# Stepwise changes to a minibinder for a Deinococcus ArsR/SmtB family transcription factor

Target sequence: MTVATREMQITDMLEALTDPVRVELLRVLREGHEHCQHLPDYLGIHVSDLTKSMNLPQPTVSRHLARLRQVGLVRVERRAQWMYYTRDEAVIASLKQQFNQL

Starting binder sequence: SIRELRPSTAFDILLEFMPKHARAMGLLKAAFERADELGLGEEERKRYLREAIYGIVGRLAEKDPELRRAVEREIRAERRRRAARS

The predicted pose of the binder on its target:
């Protein structure tokens, strides 16, 4: 038995990014990756650091991260009680190729 | 021409400059709403939104010299990539 899965489309990515908080979250995550990708154990940015960067209440940031995760644009890695977020660069690249191939 | 950019490049420029242009987010959101109103299928929706992104970036480039320079830089890069393939 297989559960049917939704194929993510570039339009799903574009629609998720019609919100300024989510655009800024992706920018912050990209900057973290760019500055830290040389580190072998880089897991992403802890949710508390994202909250500080966004200057928004944590429940608000968490809700937007959940939306980005739901559409596949970010991943979360849990290490003990800590939650780290990063962009899913392979998904984003694949969706951009989809967009370029029309 | 702005259309020499790959659509993903035009979108990346839009995202980079969106914080400077308060109405750019609204224009993109309105494009999504319009596509829904038209009842477009998925492939036509992608083409419609691609055209909307080019239009928004083009309008912003007329008003923002920094954005215009980014567009011009990316067009030159695209021309070089196309020349290298021939």
């Amino acid at each position: 038995m297989t559960v049917a899965t939704r194929e993510m489309q570039i339009t799903d990515m574009l629609e998720a990014l019609t919100d300024p908080v989510r655009v800024e979250l992706l920018r912050v995550l990209r900057e973290g990756h760019e500055h830290c990708q040389h580190l072998p154990d880089y897991l992403g940015i802890h949710v508390s650091d994202l909250t500080k960067s966004m200057n928004l209440p944590q429940p608000t940031v968490s809700r937007h991260l959940a939306r980005l995760r739901q559409v596949g644009l970010v991943r979360v890695e849990r290490r003990a009680q800590w939650m780290y977020y990063t962009r899913d660069e392979a998904v984003i690249a694949s969706l951009k190729q989809q967009f370029n191939q029309l | 021409s702005i259309r020499e950019l790959r659509p993903s490049t035009a979108f990346d420029i839009l995202l980079e400059f969106m914080p400077k242009h308060a109405r750019a987010m609204g224009l993109l959101k309105a494009a999504f709403e319009r596509a829904d109103e038209l009842g477009l299928g998925e492939e036509e929706r992608k083409r419609y939104l691609r055209e909307a992104i080019y239009g928004i970036v083009g309008r912003l480039a007329e008003k923002d010299p920094e954005l215009r320079r980014a567009v011009e830089r990316e067009i030159r890069a695209e021309r070089r990539r196309r020349a290298a393939r021939s």

All structures and binding changes described here come from a computational model, and none was observed experimentally.

## The first two helices

Step 1, P7S+R47F, is predicted to diminish binding. The binder's P7, in helix 1, rests against target F99 and N100, whereas serine only grazes F99 and L102. In helix 3, R47 brushes target L102 and phenylalanine finds no lasting partner. The binder repositions, and its S8 loses a backbone hydrogen bond to target N100. Proline's rigid, nonpolar ring may suit this spot better than a small polar group.

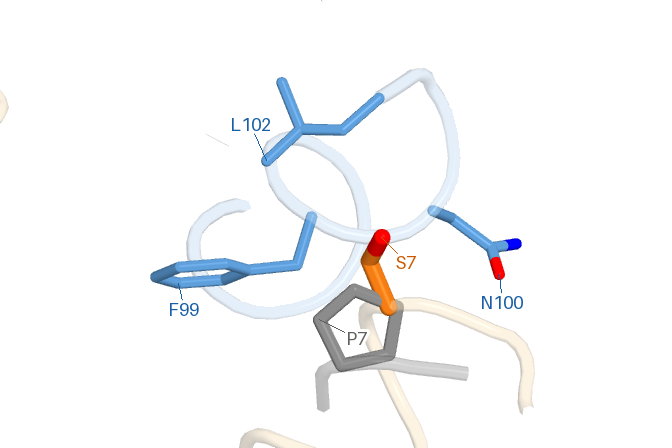
P7S near target F99, N100 and L102, with the old side chain in gray, the new one in orange and target residues in blue. Each close-up shows one of several predicted models, with close polar atoms joined by dashes; the discussion ignores those that don't recur across predictions.

Step 2 tries L15Q+F32H, and the predicted effect is negative. Binder L15 lies against target V23 and forms a backbone hydrogen bond with R27; glutamine keeps neither and only skims K96. As the binder moves, position 32 in helix 2 trades target L14, E15 and T18 for I10, L14 and F99. Those greasy neighbors probably suit histidine less well than phenylalanine, though either substitution could be responsible.

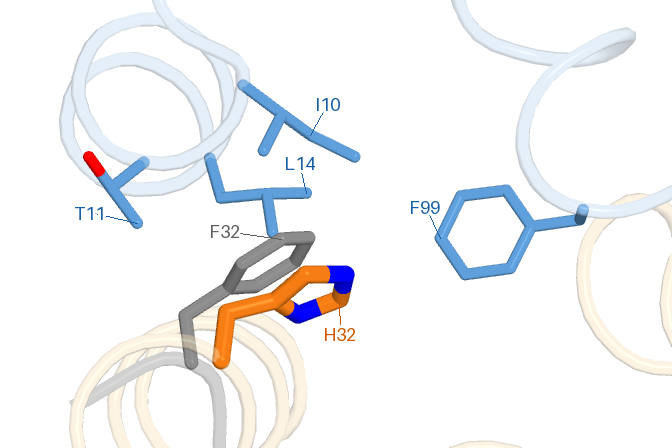
F32H with target I10, T11, L14 and F99, the old binder superimposed on the new pose.

In step 3, R6K+G26R is predicted to boost binding. The binder's loop residue 6 loosens its contact with target N100, while arginine at 26 reaches target T18, which glycine did not engage. Arginine also favors a helix more than glycine does. The binder settles differently, bringing its F11 against target L95 and F99. Both substitutions are carried forward.

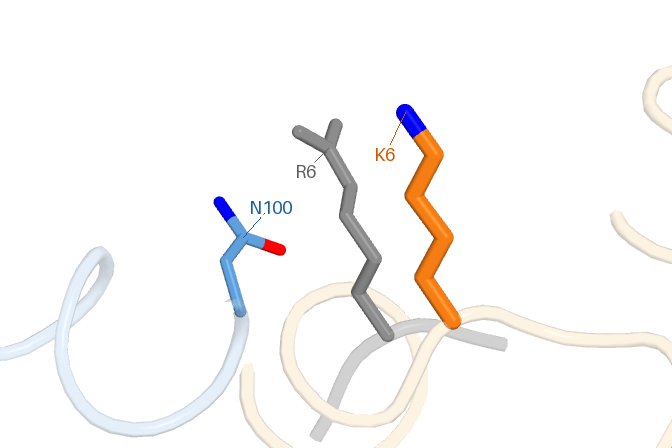
R6K beside target N100.

## Position 11 and the target's hydrophobic patch

Step 4, F11H+E33A, is predicted to be severely damaging. In the best design so far, binder F11 nestles among target L14, L95 and F99, while E33 in helix 2 has only a glancing contact with target T11. The model cannot place the variant reliably, so its contacts are unknown. A polar ring in that hydrophobic patch is the likelier cause.

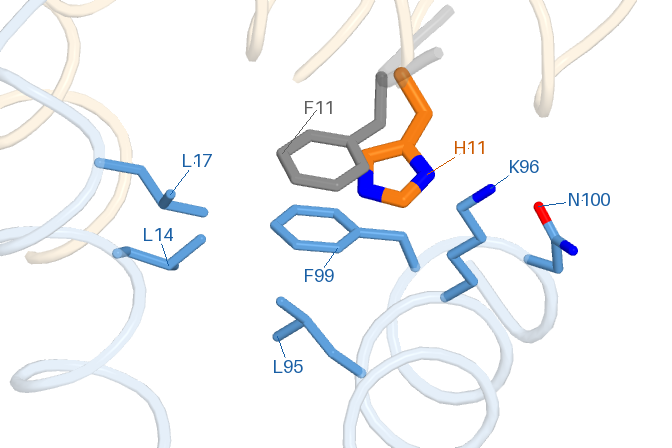
F11H with target L14, L17, L95, K96, F99 and N100.

With F11E+L49I in step 5, the binder is far less likely to bind, by the model. Again no trustworthy arrangement emerges. Binder L49, in helix 3, had leaned on target L102, and isoleucine at least preserves its nonpolar character. Glutamate at 11 would have to bury a charge where phenylalanine sat, which is usually costly.

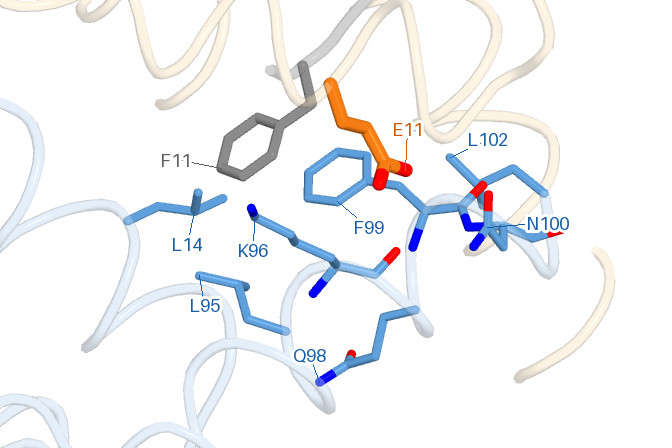
F11E near target L14, L95, F99 and their neighbors, the variant superimposed on the earlier design's pose.

Step 6 pairs F11D+E16F, with a strongly negative predicted effect. Binder E16, in helix 1, has no regular partner in the best design so far, and the variant's placement is too uncertain to read. Similar results from steps 4 to 6, despite different accompanying substitutions, suggest that position 11 needs a nonpolar side chain.

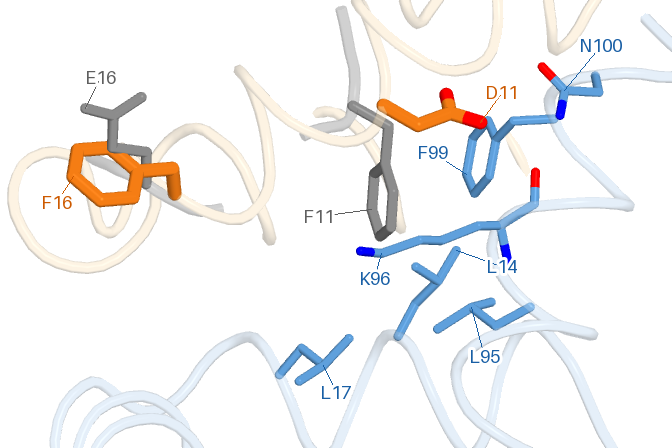
F11D+E16F around target L14, L17, L95, K96, F99 and N100, the variant overlaid on the earlier design's pose.

## Helix 3 and the middle of helix 2

Step 7, R26Q+I53W, is predicted to diminish binding. Glutamine at binder position 26 still meets target T18, and neither isoleucine nor tryptophan at 53, in helix 3, engages the target consistently. Elsewhere, binder F11 slides from target L14 to L17, and P7 leaves target L102. The substituted residues' own contacts do not explain the decline.

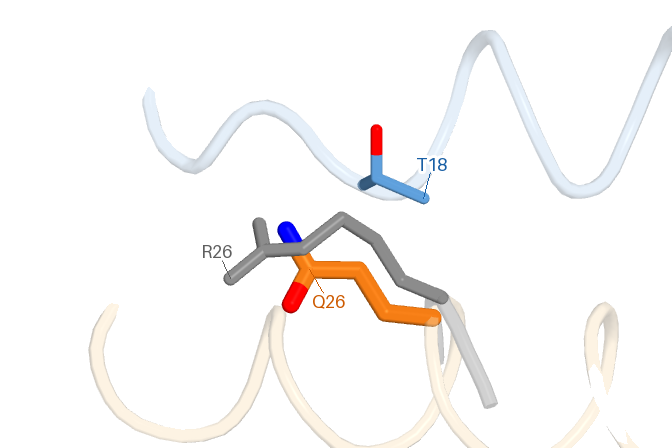
R26Q beside target T18.

In step 8, D36I+I53K is predicted to be highly damaging. Neither original residue has a persistent target contact. Isoleucine at 36, in helix 2, just reaches target E7 and T11, while lysine at 53 lies against F99 and hydrogen-bonds to its backbone. Meanwhile binder P7 loses target F99 and L102, and F11 loses L14. A charge at the hydrophobic patch may disrupt more than its hydrogen bond repays.

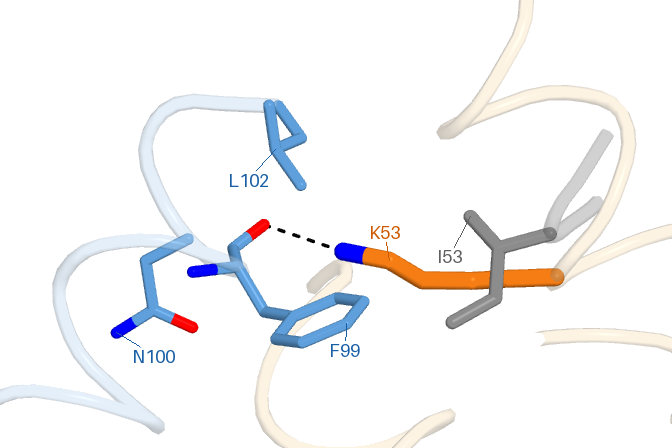
I53K with target F99, N100 and L102.

For step 9, R26A+R50E, the model predicts a steep drop in binding. Alanine at binder position 26 retains the contact with target T18. In helix 3, R50 lies along target L102 and donates a hydrogen bond to its backbone; glutamate cannot donate that bond and hardly reaches L102. Because L102 ends the chain shown, its terminal carboxylate might also repel an acid.

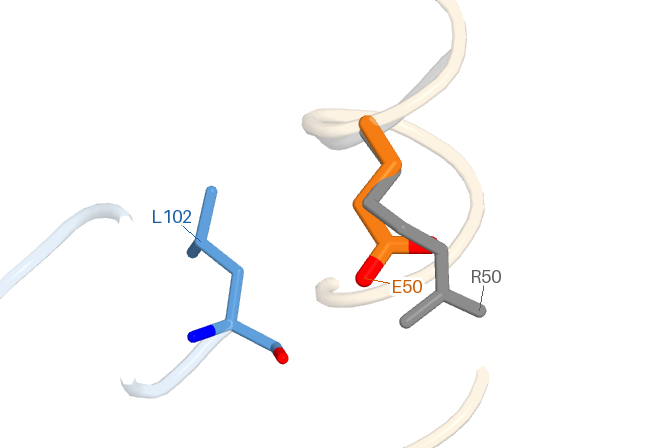
R50E next to target L102.

## Packing along helices 1 and 2

Step 10, K6E+F11I, makes the design less likely to bind, by the model. Binder position 6 stays marginal to target N100. Isoleucine at 11 keeps target F99 but not L14 or L95, and the binder reorients, taking R26 off target T18. Hydrophobicity alone may not suffice at 11, since the smaller, branched side chain covers less of the patch.

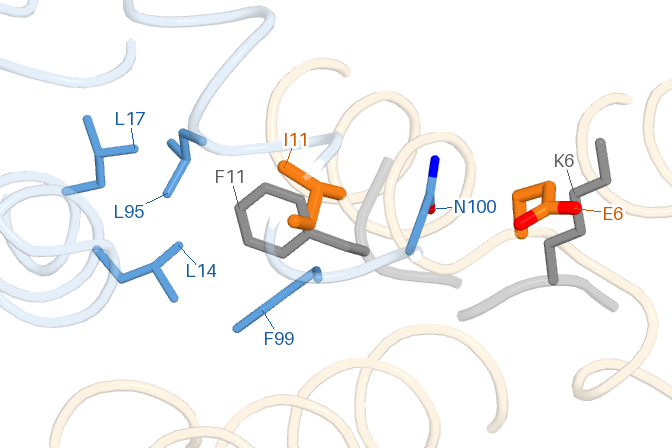
K6E+F11I with target L14, L17, L95, F99 and N100.

Step 11 brings M18W+D36E and a negative predicted effect. Binder M18, early in helix 2, spreads across target T18, P20 and V23, but tryptophan meets only V23, perhaps because its broad ring fits poorly. The longer acid at 36 also brings negative charge close to target E7.

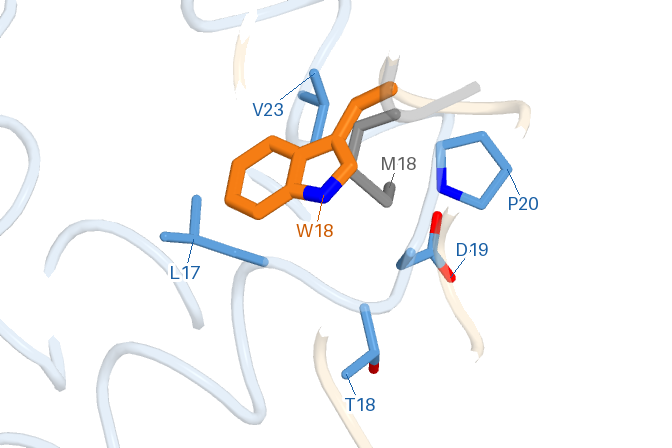
M18W with target L17, T18, D19, P20 and V23.

In step 12, L28I+V71I is predicted to be advantageous. Binder position 28 touches target F99 before and after, and 71, in helix 4, stays clear of the target, so their contacts offer no direct explanation. Subtle repacking may be involved: binder L15 and E16 gain backbone hydrogen bonds with target R27, and F11 exchanges target L95 for L17. This becomes the best design so far.

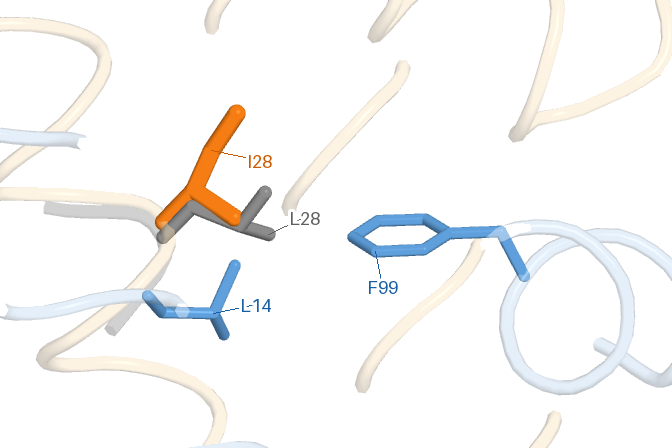
L28I near target L14 and F99.

Step 13, F11W+E16K, is predicted to diminish binding. Tryptophan at binder position 11 keeps phenylalanine's partners, target L14, L17 and F99. E16, however, now has a salt bridge to target R30 and a backbone hydrogen bond with R27, and lysine loses both. Reversing the charge beside these arginines is the more apparent liability.

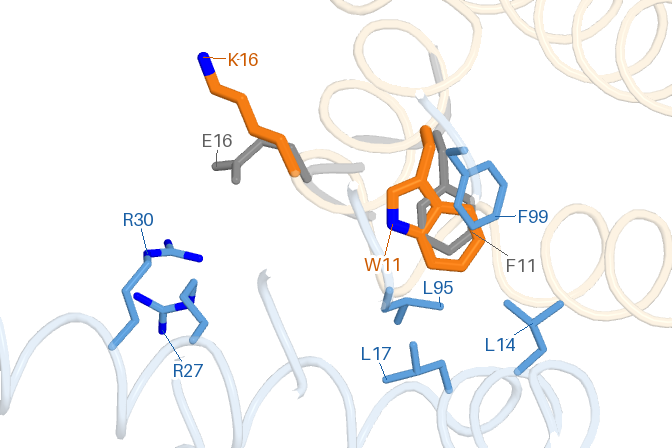
F11W+E16K with target L14, L17, R27, R30, L95 and F99.

## The start of helix 2

Step 14 tests M18P+P19E, and the predicted effect is sharply negative. Proline at binder position 18 keeps target P20 and V23 but loses the backbone hydrogen bond with R27. Glutamate at 19 all but lets go of target P20, which the original proline rested on. Binder L15 and E16 lose their backbone bonds with target R27 too, suggesting that the turn between the helices is disturbed.

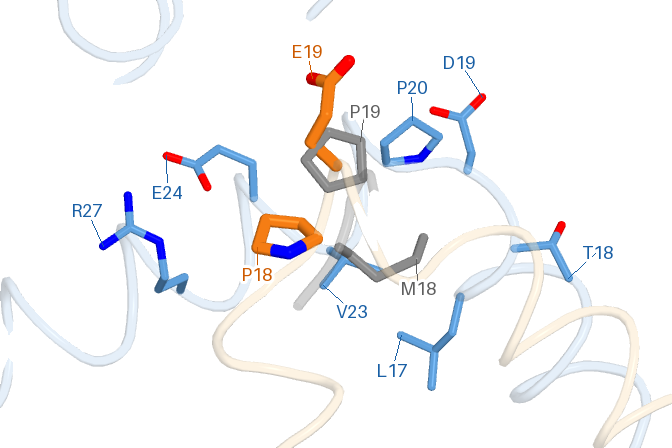
M18P+P19E near target D19, P20, V23, E24 and R27.

Step 15 tests M18P+H21F, and the predicted effect is positive. Binder P18 now lies against target V23 and E24. Where H21 had no stable contact, phenylalanine meets target L17 and V23, a natural match for a nonpolar ring. Binder S8 regains its backbone hydrogen bond to target N100, although F11 leaves L14, L17 and F99. Since step 14 also contains M18P, that proline's value appears to depend on its neighbors. Both substitutions enter the best design so far.

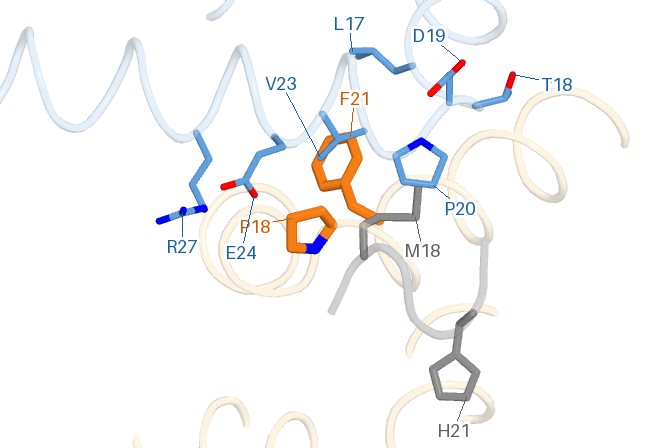
M18P+H21F near target L17, P20, V23, E24 and R27.

## The edges of the interface

Step 16, R45H+I53V, is predicted to be tolerated, with little change in binding. In helix 3, binder R45's salt bridge to target E7 gives way to a histidine hydrogen bond with the same residue. Valine at 53 preserves isoleucine's contact with target F99. Each replacement seems to do much the same job, and neither is kept.

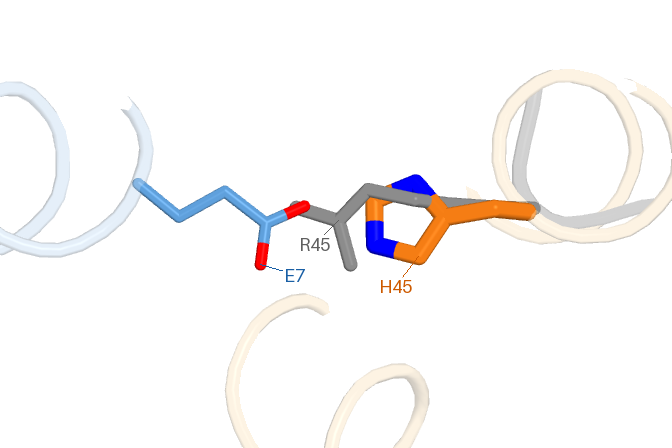
R45H beside target E7.

With P7A+K29Q in step 17, the predicted effect is roughly neutral. Alanine at binder position 7 retains target F99 and makes a backbone hydrogen bond with N100. Glutamine at 29, in helix 2, stays beside target E15 but gives up lysine's salt bridge there and its contact with L14. That bridge may be dispensable, or its loss offset. The best design so far stands.

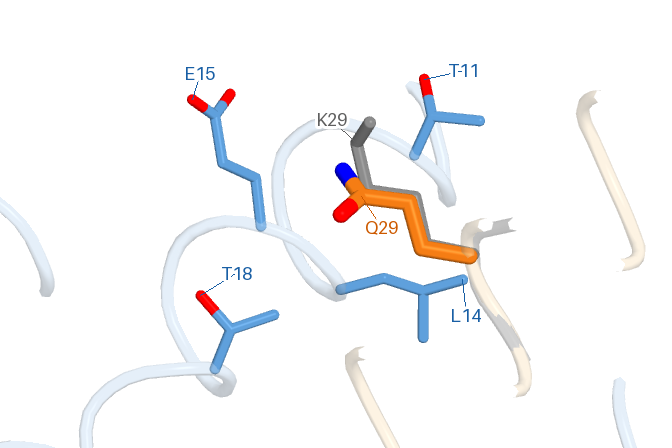
K29Q with target T11, L14, E15 and T18.

Step 18, L15Q+P19Y, leaves the design about as likely to bind, by the model. Binder L15 now lies along target R27 and R30; glutamine keeps R30 and hydrogen-bonds to R87. Tyrosine at 19 sits more fully against target P20 than proline does. These polar surroundings may accommodate Q15 better than those of step 2, though the accompanying substitution also differs. Neither change is carried forward.

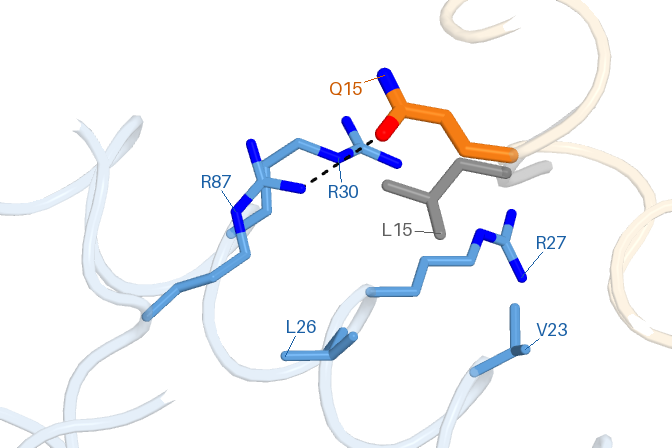
L15Q with target V23, L26, R27, R30 and R87.

## What the target wants

The best design overall comes from step 15 and carries R6K+M18P+H21F+G26R+L28I+V71I. It is predicted to bind far better than the starting design, with a confidently modelled interface.

Final binder sequence: SIRELKPSTAFDILLEFPPKFARAMRLIKAAFERADELGLGEEERKRYLREAIYGIVGRLAEKDPELRRAIEREIRAERRRRAARS

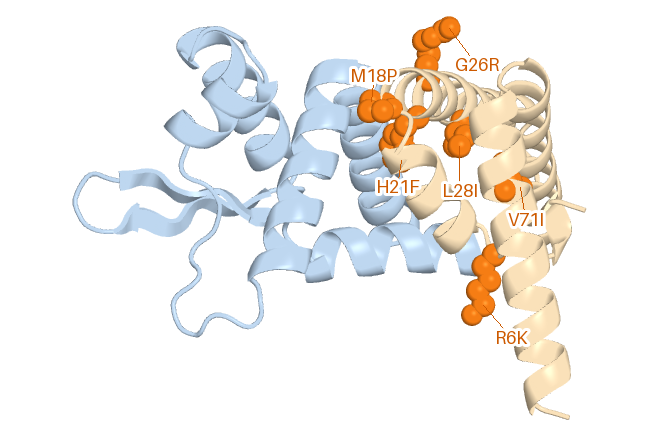
The final complex, with the target in pale blue, the binder in pale orange and side chains that differ from the start as orange spheres.

The predictions favor broad nonpolar coverage of the target's helices. Binder F11 ends up against target L95 and K96, F21 against L17 and V23, and F32 against I10, L14 and F99. Small or aliphatic side chains at binder positions 7, 28 and 53 surround target F99, and L49 covers L102.

Around this core, they favor complementary polar groups: binder acids at 12 and 16 facing target K96 and R30, S8 hydrogen-bonding to target N100, and arginine at 50 beside target L102. The salt bridges from binder positions 29 and 45 look more negotiable.

They disfavor polar or charged residues at binder position 11 most consistently. Lysine at 16 or 53, glutamate at 19 or 50 and tryptophan at 18 also look best avoided. Because substitutions always come in pairs here, each of these single-position preferences remains an inference.